# A minibinder against the sensory subunit of a low CO2-induced protein complex

Target sequence: MYLNLARILTYHVVAGKLMKADLAKVNSVISLEGSPISIDCSDGFEVKNATVIAADIEADNGVIHVIDNVILMG

Starting binder sequence: SLINFKFSIKPDDDKKLLKKLIKLKDAIENTDDDDELKKLVYDVLKTMFGKIKKAVKKYMKDKKISKKLKKALANALKEGDEEVKEAEAAAS

This is the structural model for those sequences.
Amino acid sequence: MYLNLARILTYHVVAGKLMKADLAKVNSVISLEGSPISIDCSDGFEVKNATVIAADIEADNGVIHVIDNVILMG
Amino acid sequence: SLINFKFSIKPDDDKKLLKKLIKLKDAIENTDDDDELKKLVYDVLKTMFGKIKKAVKKYMKDKKISKKLKKALANALKEGDEEVKEAEAAAS
Repeated sequence: MYLNLARILTYHVVAGKLMKADLAKVNSVISLEGSPISIDCSDGFEVKNATVIAADIEADNGVIHVIDNVILMG
Repeated sequence: SLINFKFSIKPDDDKKLLKKLIKLKDAIENTDDDDELKKLVYDVLKTMFGKIKKAVKKYMKDKKISKKLKKALANALKEGDEEVKEAEAAAS
């Protein structure tokens, strides 16, 4: 069902410029899809169940954090 | 896969991509046209991954990163290319 892919895609997007330093101040952020993404910087840098392997990659329209696995709502 | 990239968007830096993402979000809840949804997903993926690929390639050139990390990033870009191709096929 293509609707699930659309939801997963929008789950990986967060509105606003959120550097690692910004994410380290919170326990979660709300995705564009609307569900929370948990943040854990206590032992490395993790978002939901994925590890951020490269952080703070600046793009002309935002910031990219590369993760090692897909993250899913729920 | 393209899902390996988490992306934050400044509110006013690229109104075209943000508009496409909002349109996709609205379509998830408000359209019953699967063909329109497939085309919107492809349009968003193509646009967003294009920007991601440009930024990641620049990062790989402008920073002294390890060979291991460079290989991991190259693999992630290859997976993203494959996901864009899959979305294109689904939208055709």

The target was a putative sensory subunit of a low CO2-induced protein complex from the Terrabacteria group, possibly a single domain of it. The 92-residue binder laid a strand between target residues 12–16 and 61–67, pairing with both through backbone hydrogen bonds. Its helices covered the target's N-terminal helical region and the surface around Ile64.

All structures and outcomes here are unverified predictions of a structural model, with nothing measured. Each mutant was built from and compared with the reference, the best design up to that point.

## The first helix and the N-terminal loop

In L21I+I28R, binder Leu21 had rested against target Val13 and Leu32, and binder Ile28 against target Leu3, Ala6 and Arg7. The pair was expected to reduce affinity. Ile21 lost Val13, while Arg28 hydrogen-bonded to the target's Glu33 backbone but brought a positive charge close to Arg7. Either poorer packing or repulsion could have been responsible.

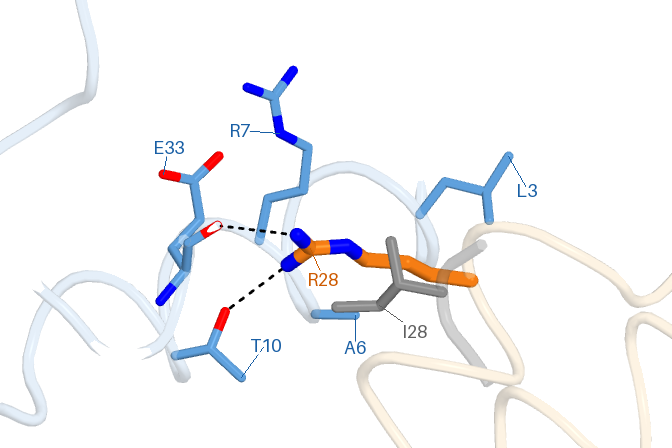
I28R beside target Leu3, Ala6, Arg7 and Glu33, with the old side chain gray, the new one orange and target residues blue. The close-ups each come from a single predicted structure, whose polar contacts are dashed; the description keeps to bonds found in a majority of the models.

L21I+L69R combined the same Leu21 replacement with one at binder Leu69, which had grazed target Ile53 and Ala54. Lower affinity was expected here too. Arg69 bonded to the Ile53 backbone, but Ile21 only brushed its target neighbours, suggesting that a side chain branched near the backbone fitted less well than leucine.

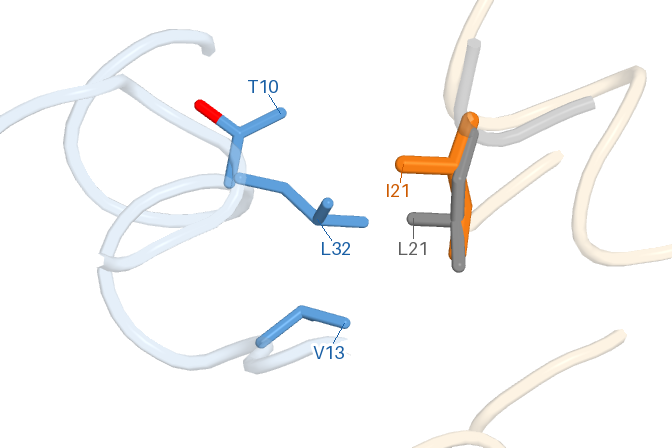
L21I with target Thr10, Val13 and Leu32.

I3F altered a binder loop residue whose only contact had been a backbone hydrogen bond to target His12. This replacement was expected to enhance affinity, and the mutant became the reference. Phe3 kept the bond and settled against target Leu5, Ile8, Leu9, His12 and Val70. Its broad ring probably covered a largely hydrophobic patch that isoleucine had left unused.

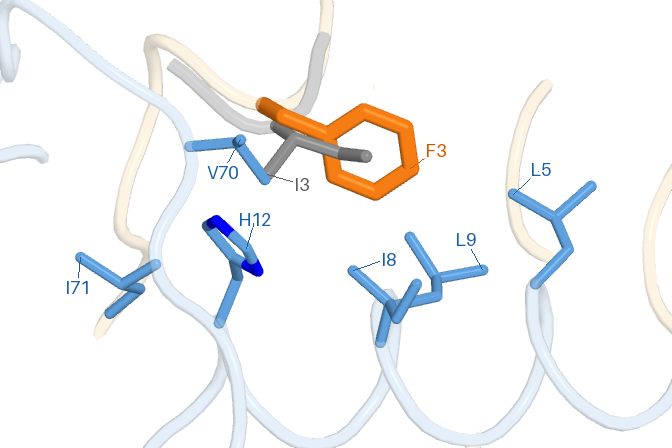
I3F among target Leu5, Ile8, Leu9, His12, Val70 and Ile71.

## The second helix around target Ile64

I52A+A90R replaced binder Ile52, which lay against target Ile64, and binder Ala90, which met target Tyr2. The mutant was expected to bind less tightly. Arg90 still touched Tyr2, but Ala52 hardly reached Ile64 and the binder's strand lost contacts. Lost hydrophobic packing was a plausible cause, although an effect of the arginine could not be excluded.

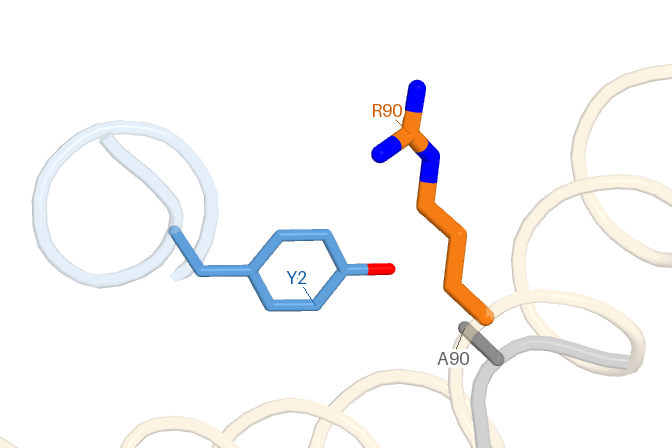
A90R next to target Tyr2.

I52W put a much larger side chain in place of the same Ile64 partner. On its own, it was expected to reduce affinity. Trp52 still touched target Ile64, so the contacts offered no clear explanation; the ring may have been too bulky for the space.

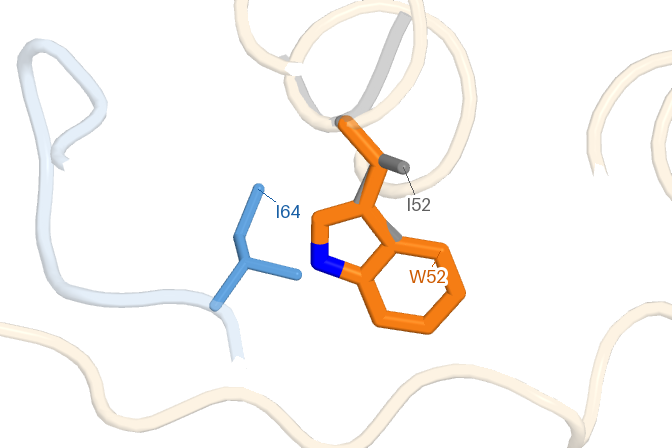
I52W against target Ile64.

Binder Ala55, replaced in A55F, had sat against target Ala59. A drop in affinity was expected. Phe55 reached target Asp60 as well, but binder Pro11 lost target Gly16. A large nonpolar ring beside an acidic loop residue may have gained little while disturbing the fit nearby.

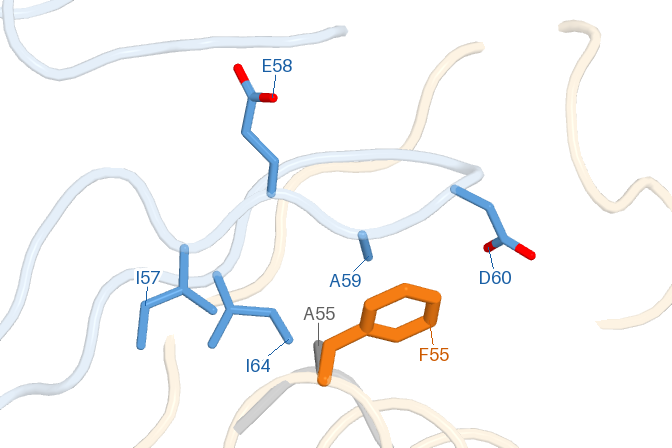
A55F near target Ile57, Glu58, Ala59, Asp60 and Ile64.

M48Y+I52Y changed binder Met48, which had covered target Leu9 and Val13, together with Ile52 over target Ile64. The two tyrosines were expected to weaken binding. Tyr52 kept Ile64, but Tyr48 found no stable target partner, and binder Phe5 lost target Ile64 and Val66. The rigid rings probably crowded the packing beside the strand.

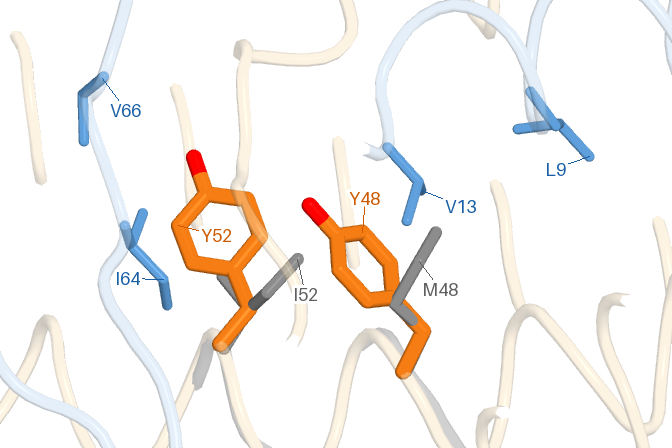
M48Y+I52Y with target Leu9, Val13, Ile64 and Val66.

In L21K+K51Q, the outgoing binder residues were Leu21, against target Val13 and Leu32, and Lys51, against target Asn61. Affinity was expected to fall sharply. Gln51 hydrogen-bonded to Asn61 and Lys21 kept both neighbours, but binder Ile9 lost Val13. Placing a charge in this hydrophobic spot was the likelier cause, though it was not tested alone.

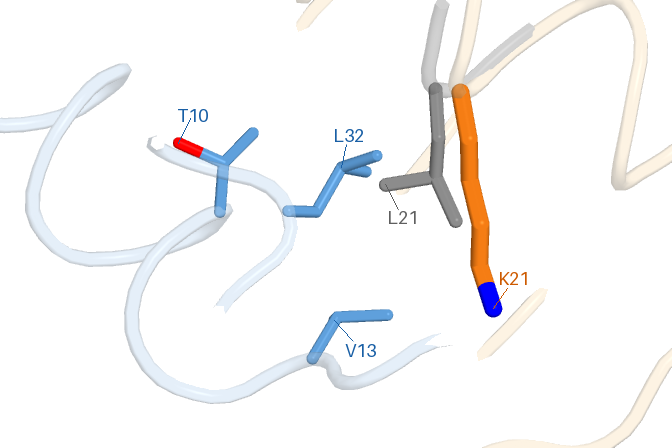
L21K with target Thr10, Val13 and Leu32.

## The binder's strand

S8P+L69Q replaced binder Ser8, which had hydrogen-bonded to the backbones of target Gly16 and Val63, and binder Leu69, now resting on target Ile53 and Ala54. This combination was expected to reduce affinity. Gln69 bonded to the Ile53 backbone, while Pro8 lost both of serine's bonds. Proline has neither a backbone NH nor a hydroxyl, which probably impaired the strand pairing.

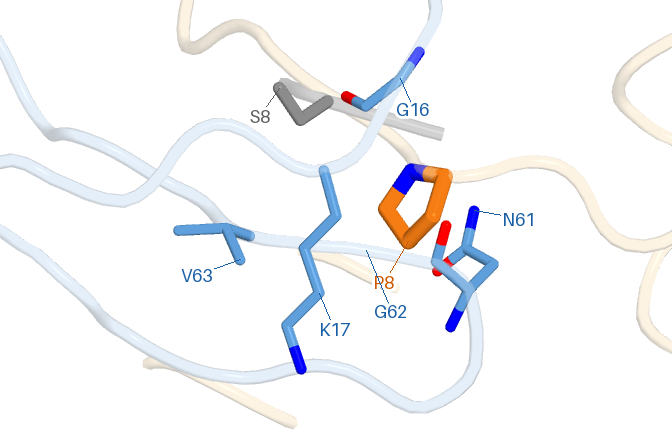
S8P near target Gly16, Lys17, Asn61, Gly62 and Val63, with the old binder laid onto the new pose.

F5A+V56A concerned binder Phe5, which lay over target Ile64 and Val66, and binder Val56, which only skimmed target Ile57 and Ile64. A large loss of affinity was expected. Neither alanine made more than glancing contact, and binder Phe7 lost its backbone bonds to target His12 and Val14. Phe5 had probably helped to seat the strand, though the smaller side chain at 56 may have contributed.

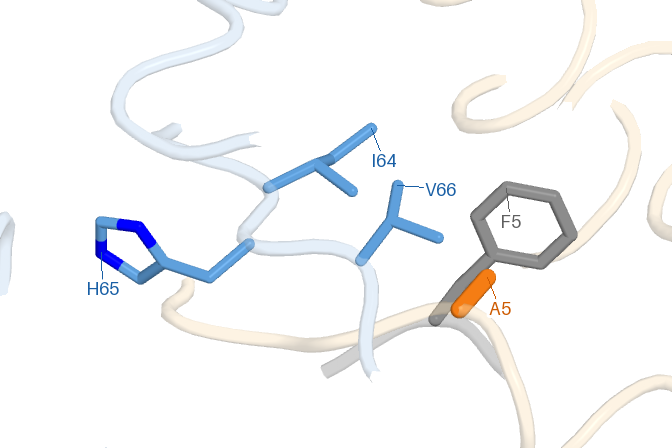
F5A beside target Ile64, His65 and Val66.

For I9A+I52M, the original contacts were binder Ile9 with target Val13 and binder Ile52 with target Ile64; Ile9 also paired with the target's Val14 and Gly16 backbone. The replacements were expected to lower affinity. Met52 kept Ile64 and Ala9 kept the pairing, but the Val13 contact disappeared. Backbone bonds apparently needed support from well-fitted side chains.

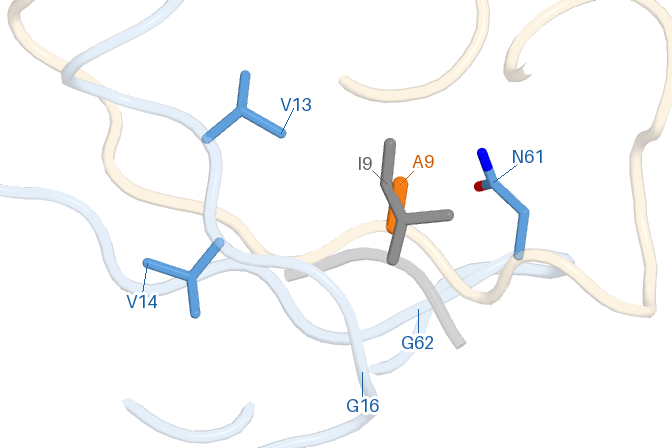
I9A with target Val13, Val14, Gly16, Asn61 and Gly62.

K6L+K51N exchanged two binder lysines: Lys6, backbone-paired with target His65, and Lys51, which touched target Asn61. Enhanced affinity was expected, so this mutant took over as the reference. Asn51 stayed beside Asn61, while Leu6 kept the pairing and added side-chain contact with target His12, Val47 and His65. That nonpolar coverage probably helped, but the two replacements were not separated.

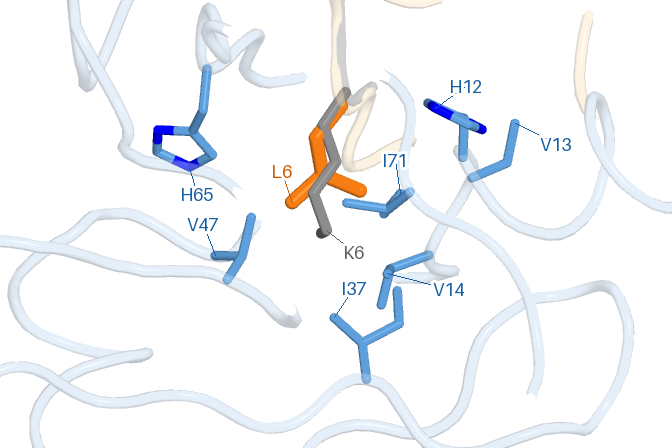
K6L among target His12, Val13, Val14, Ile37, Val47, His65 and Ile71.

## The target's N-terminal helix and the strand's flanks

K38Q replaced a binder lysine lying against target Tyr2. Affinity was expected to stay about the same, and the reference was retained. Gln38 added a hydrogen bond to Tyr2, while binder Ala90 lost touch with that ring. The new bond may simply have substituted for one to water.

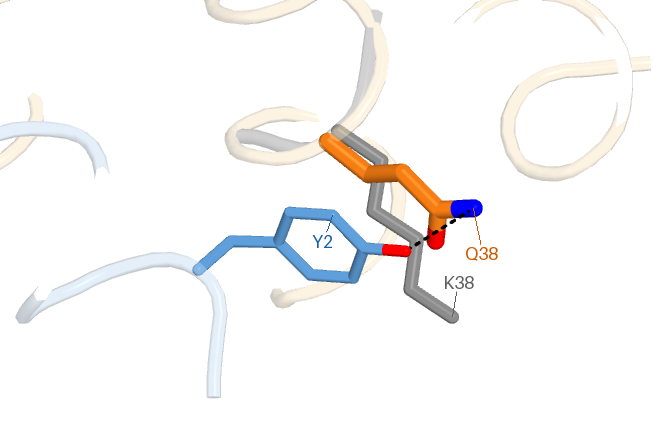
K38Q next to target Tyr2.

L6F+I22E altered binder Leu6, against target His12, Val47 and His65, and binder Ile22, at the fringe of target Leu32. No appreciable change in affinity was expected, and neither replacement was kept. Phe6 extended to target Val14 and Ile37, and Glu22 remained peripheral. Leucine may already have supplied most of the useful coverage.

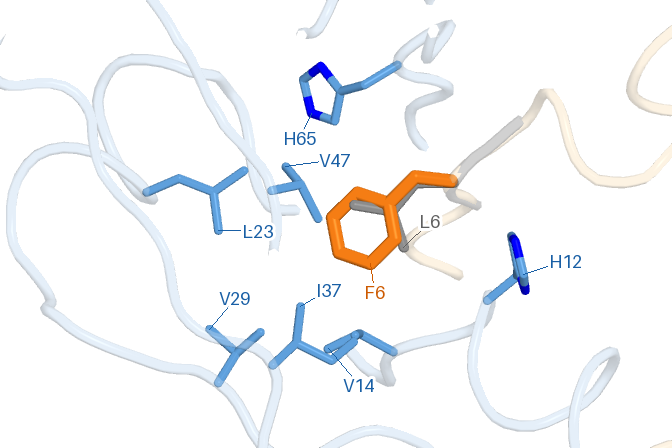
L6F among target His12, Val14, Ile37, Val47 and His65.

In D34N+L45F, binder Asp34 had lightly touched target Tyr2, and binder Leu45 had leaned on target Leu9. Together the replacements were expected to enhance affinity, and both entered the reference. Asn34 stayed marginal, whereas Phe45 spanned target Leu5 and Leu9, as binder Val41 gave up Leu5. The ring plausibly filled this hydrophobic space better, although removing the aspartate's charge could also have mattered.

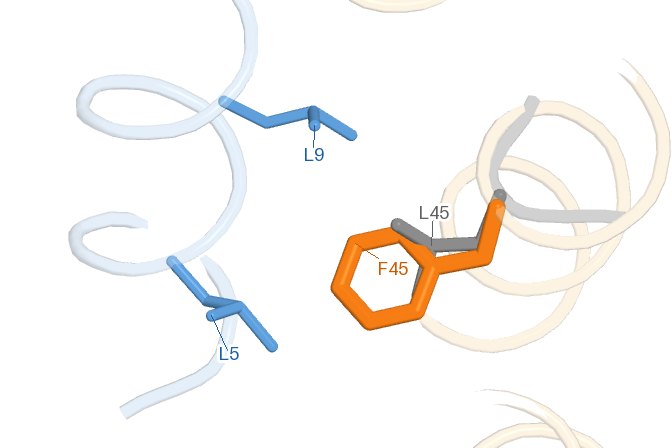
L45F against target Leu5 and Leu9.

L17I+I28W changed binder Leu17, just within reach of target Asn61, and binder Ile28, nestled against target Leu3, Ala6 and Arg7. The result was an expected reduction in affinity. Ile17 remained peripheral, while Trp28 gave up Leu3 and reached target Thr10 and Glu33. Trading a hydrophobic partner for polar ones may have been unfavorable.

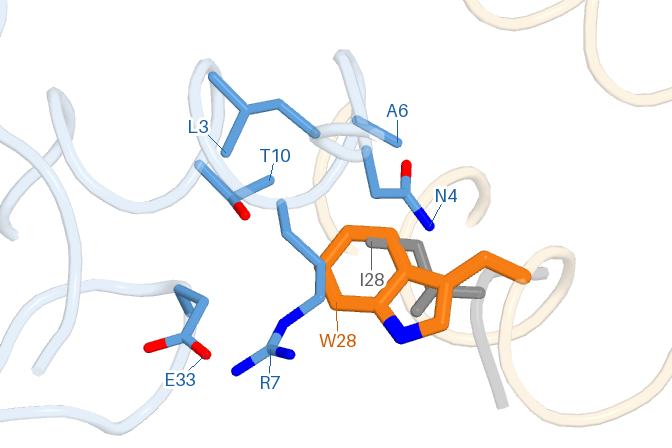
I28W near target Leu3, Ala6, Arg7, Thr10 and Glu33.

K10E+N51L replaced binder Lys10, which touched target Lys17, Asn61 and Gly62, and binder Asn51, by now only grazing Asn61. The mutant was expected to bind about as well as the reference, which stayed in place. Glu10 kept the backbone bond to Asn61 but formed no salt bridge with Lys17, and Leu51 made only faint contacts. Neither side chain seemed decisive.

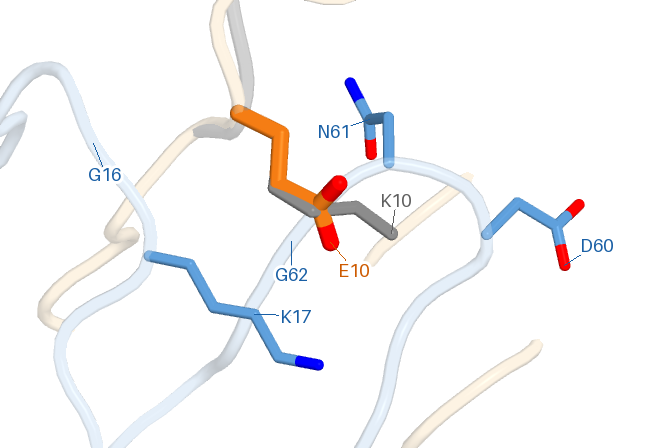
K10E with target Gly16, Lys17, Asp60, Asn61 and Gly62.

## The N-terminal loop and helix contacts

F3I+K38A restored isoleucine where binder Phe3 had covered target Leu5, Ile8, Leu9, His12 and Val70, and shortened binder Lys38 beside target Tyr2. This was expected to reduce affinity. Ala38 still touched Tyr2, but Ile3 retained only Leu9 and His12. Since I3F had been tested alone, loss of the ring was the likely cause.

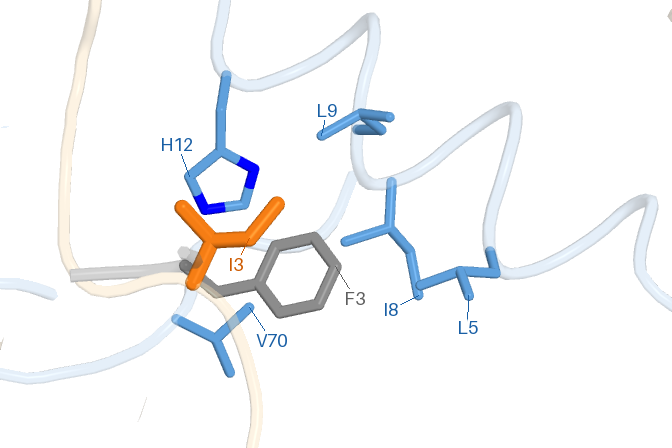
F3I with target Leu5, Ile8, Leu9, His12 and Val70.

F3I+L69K paired the same reversion with a replacement of binder Leu69, which rested on target Ile53 and Ala54. Weaker binding was again expected. Ile3 had no lasting target contact, Lys69 only brushed leucine's former partners, and binder Asn4 lost a hydrogen bond to the target's Ile67 backbone. Without the ring, the loop had probably lost an anchor.

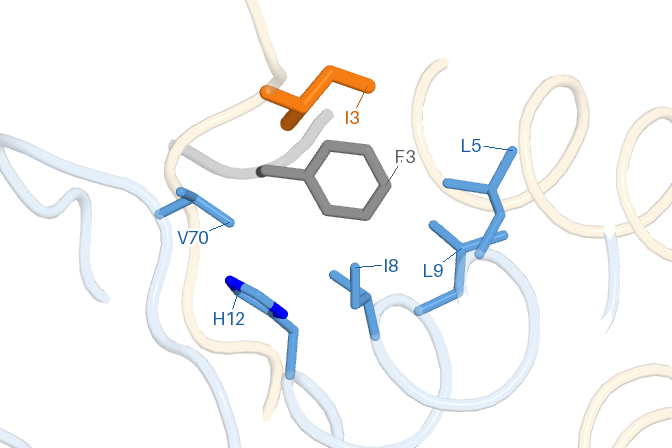
F3I beside target Leu5, Ile8, Leu9, His12 and Val70.

## The resulting interface

The best design carried I3F+K6L+D34N+L45F+K51N. It was expected to have much higher affinity than the starting binder, and its interface was predicted with confidence.

Final binder sequence: SLFNFLFSIKPDDDKKLLKKLIKLKDAIENTDDNDELKKLVYDVFKTMFGNIKKAVKKYMKDKKISKKLKKALANALKEGDEEVKEAEAAAS

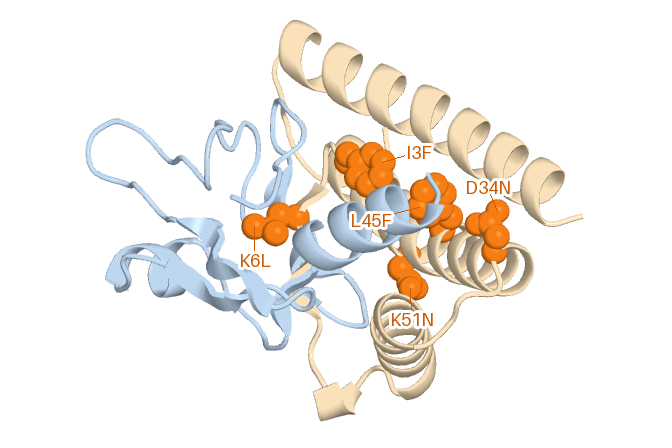
The whole final complex, with the target pale blue, the binder pale orange and side chains that differ from the start as orange spheres.

The predictions favored a regularly paired binder strand supported by hydrophobic side chains. On the binder, that meant Phe5 over target Ile64 and Val66, leucine or phenylalanine at 6 over His12, Val47 and His65, hydrogen bonds from Phe7 and Ser8, and Ile9 against Val13. Aromatic rings suited the patch around target Leu5 and Leu9, with direct evidence for binder Phe3 and paired evidence for Phe45.

Elsewhere, the predictions favored moderate size and close fit: binder Leu21 between target Val13 and Leu32, Ile28 by Leu3, Met48 over Leu9 and Val13, Ile52 on Ile64, and a small residue at 55. Binder positions 10, 22, 38 and 51 appeared more tolerant.

The predictions argued against proline in the strand, trimming its hydrophobic side chains, large rings at binder positions 28, 48, 52 and 55, and positive charge at 21 or 28. Every mutant with a polar residue at binder position 69 also fared worse. Much of this evidence came from paired replacements, but added hydrogen bonds at the rim never accompanied a gain in expected affinity when hydrophobic residues were given up for them.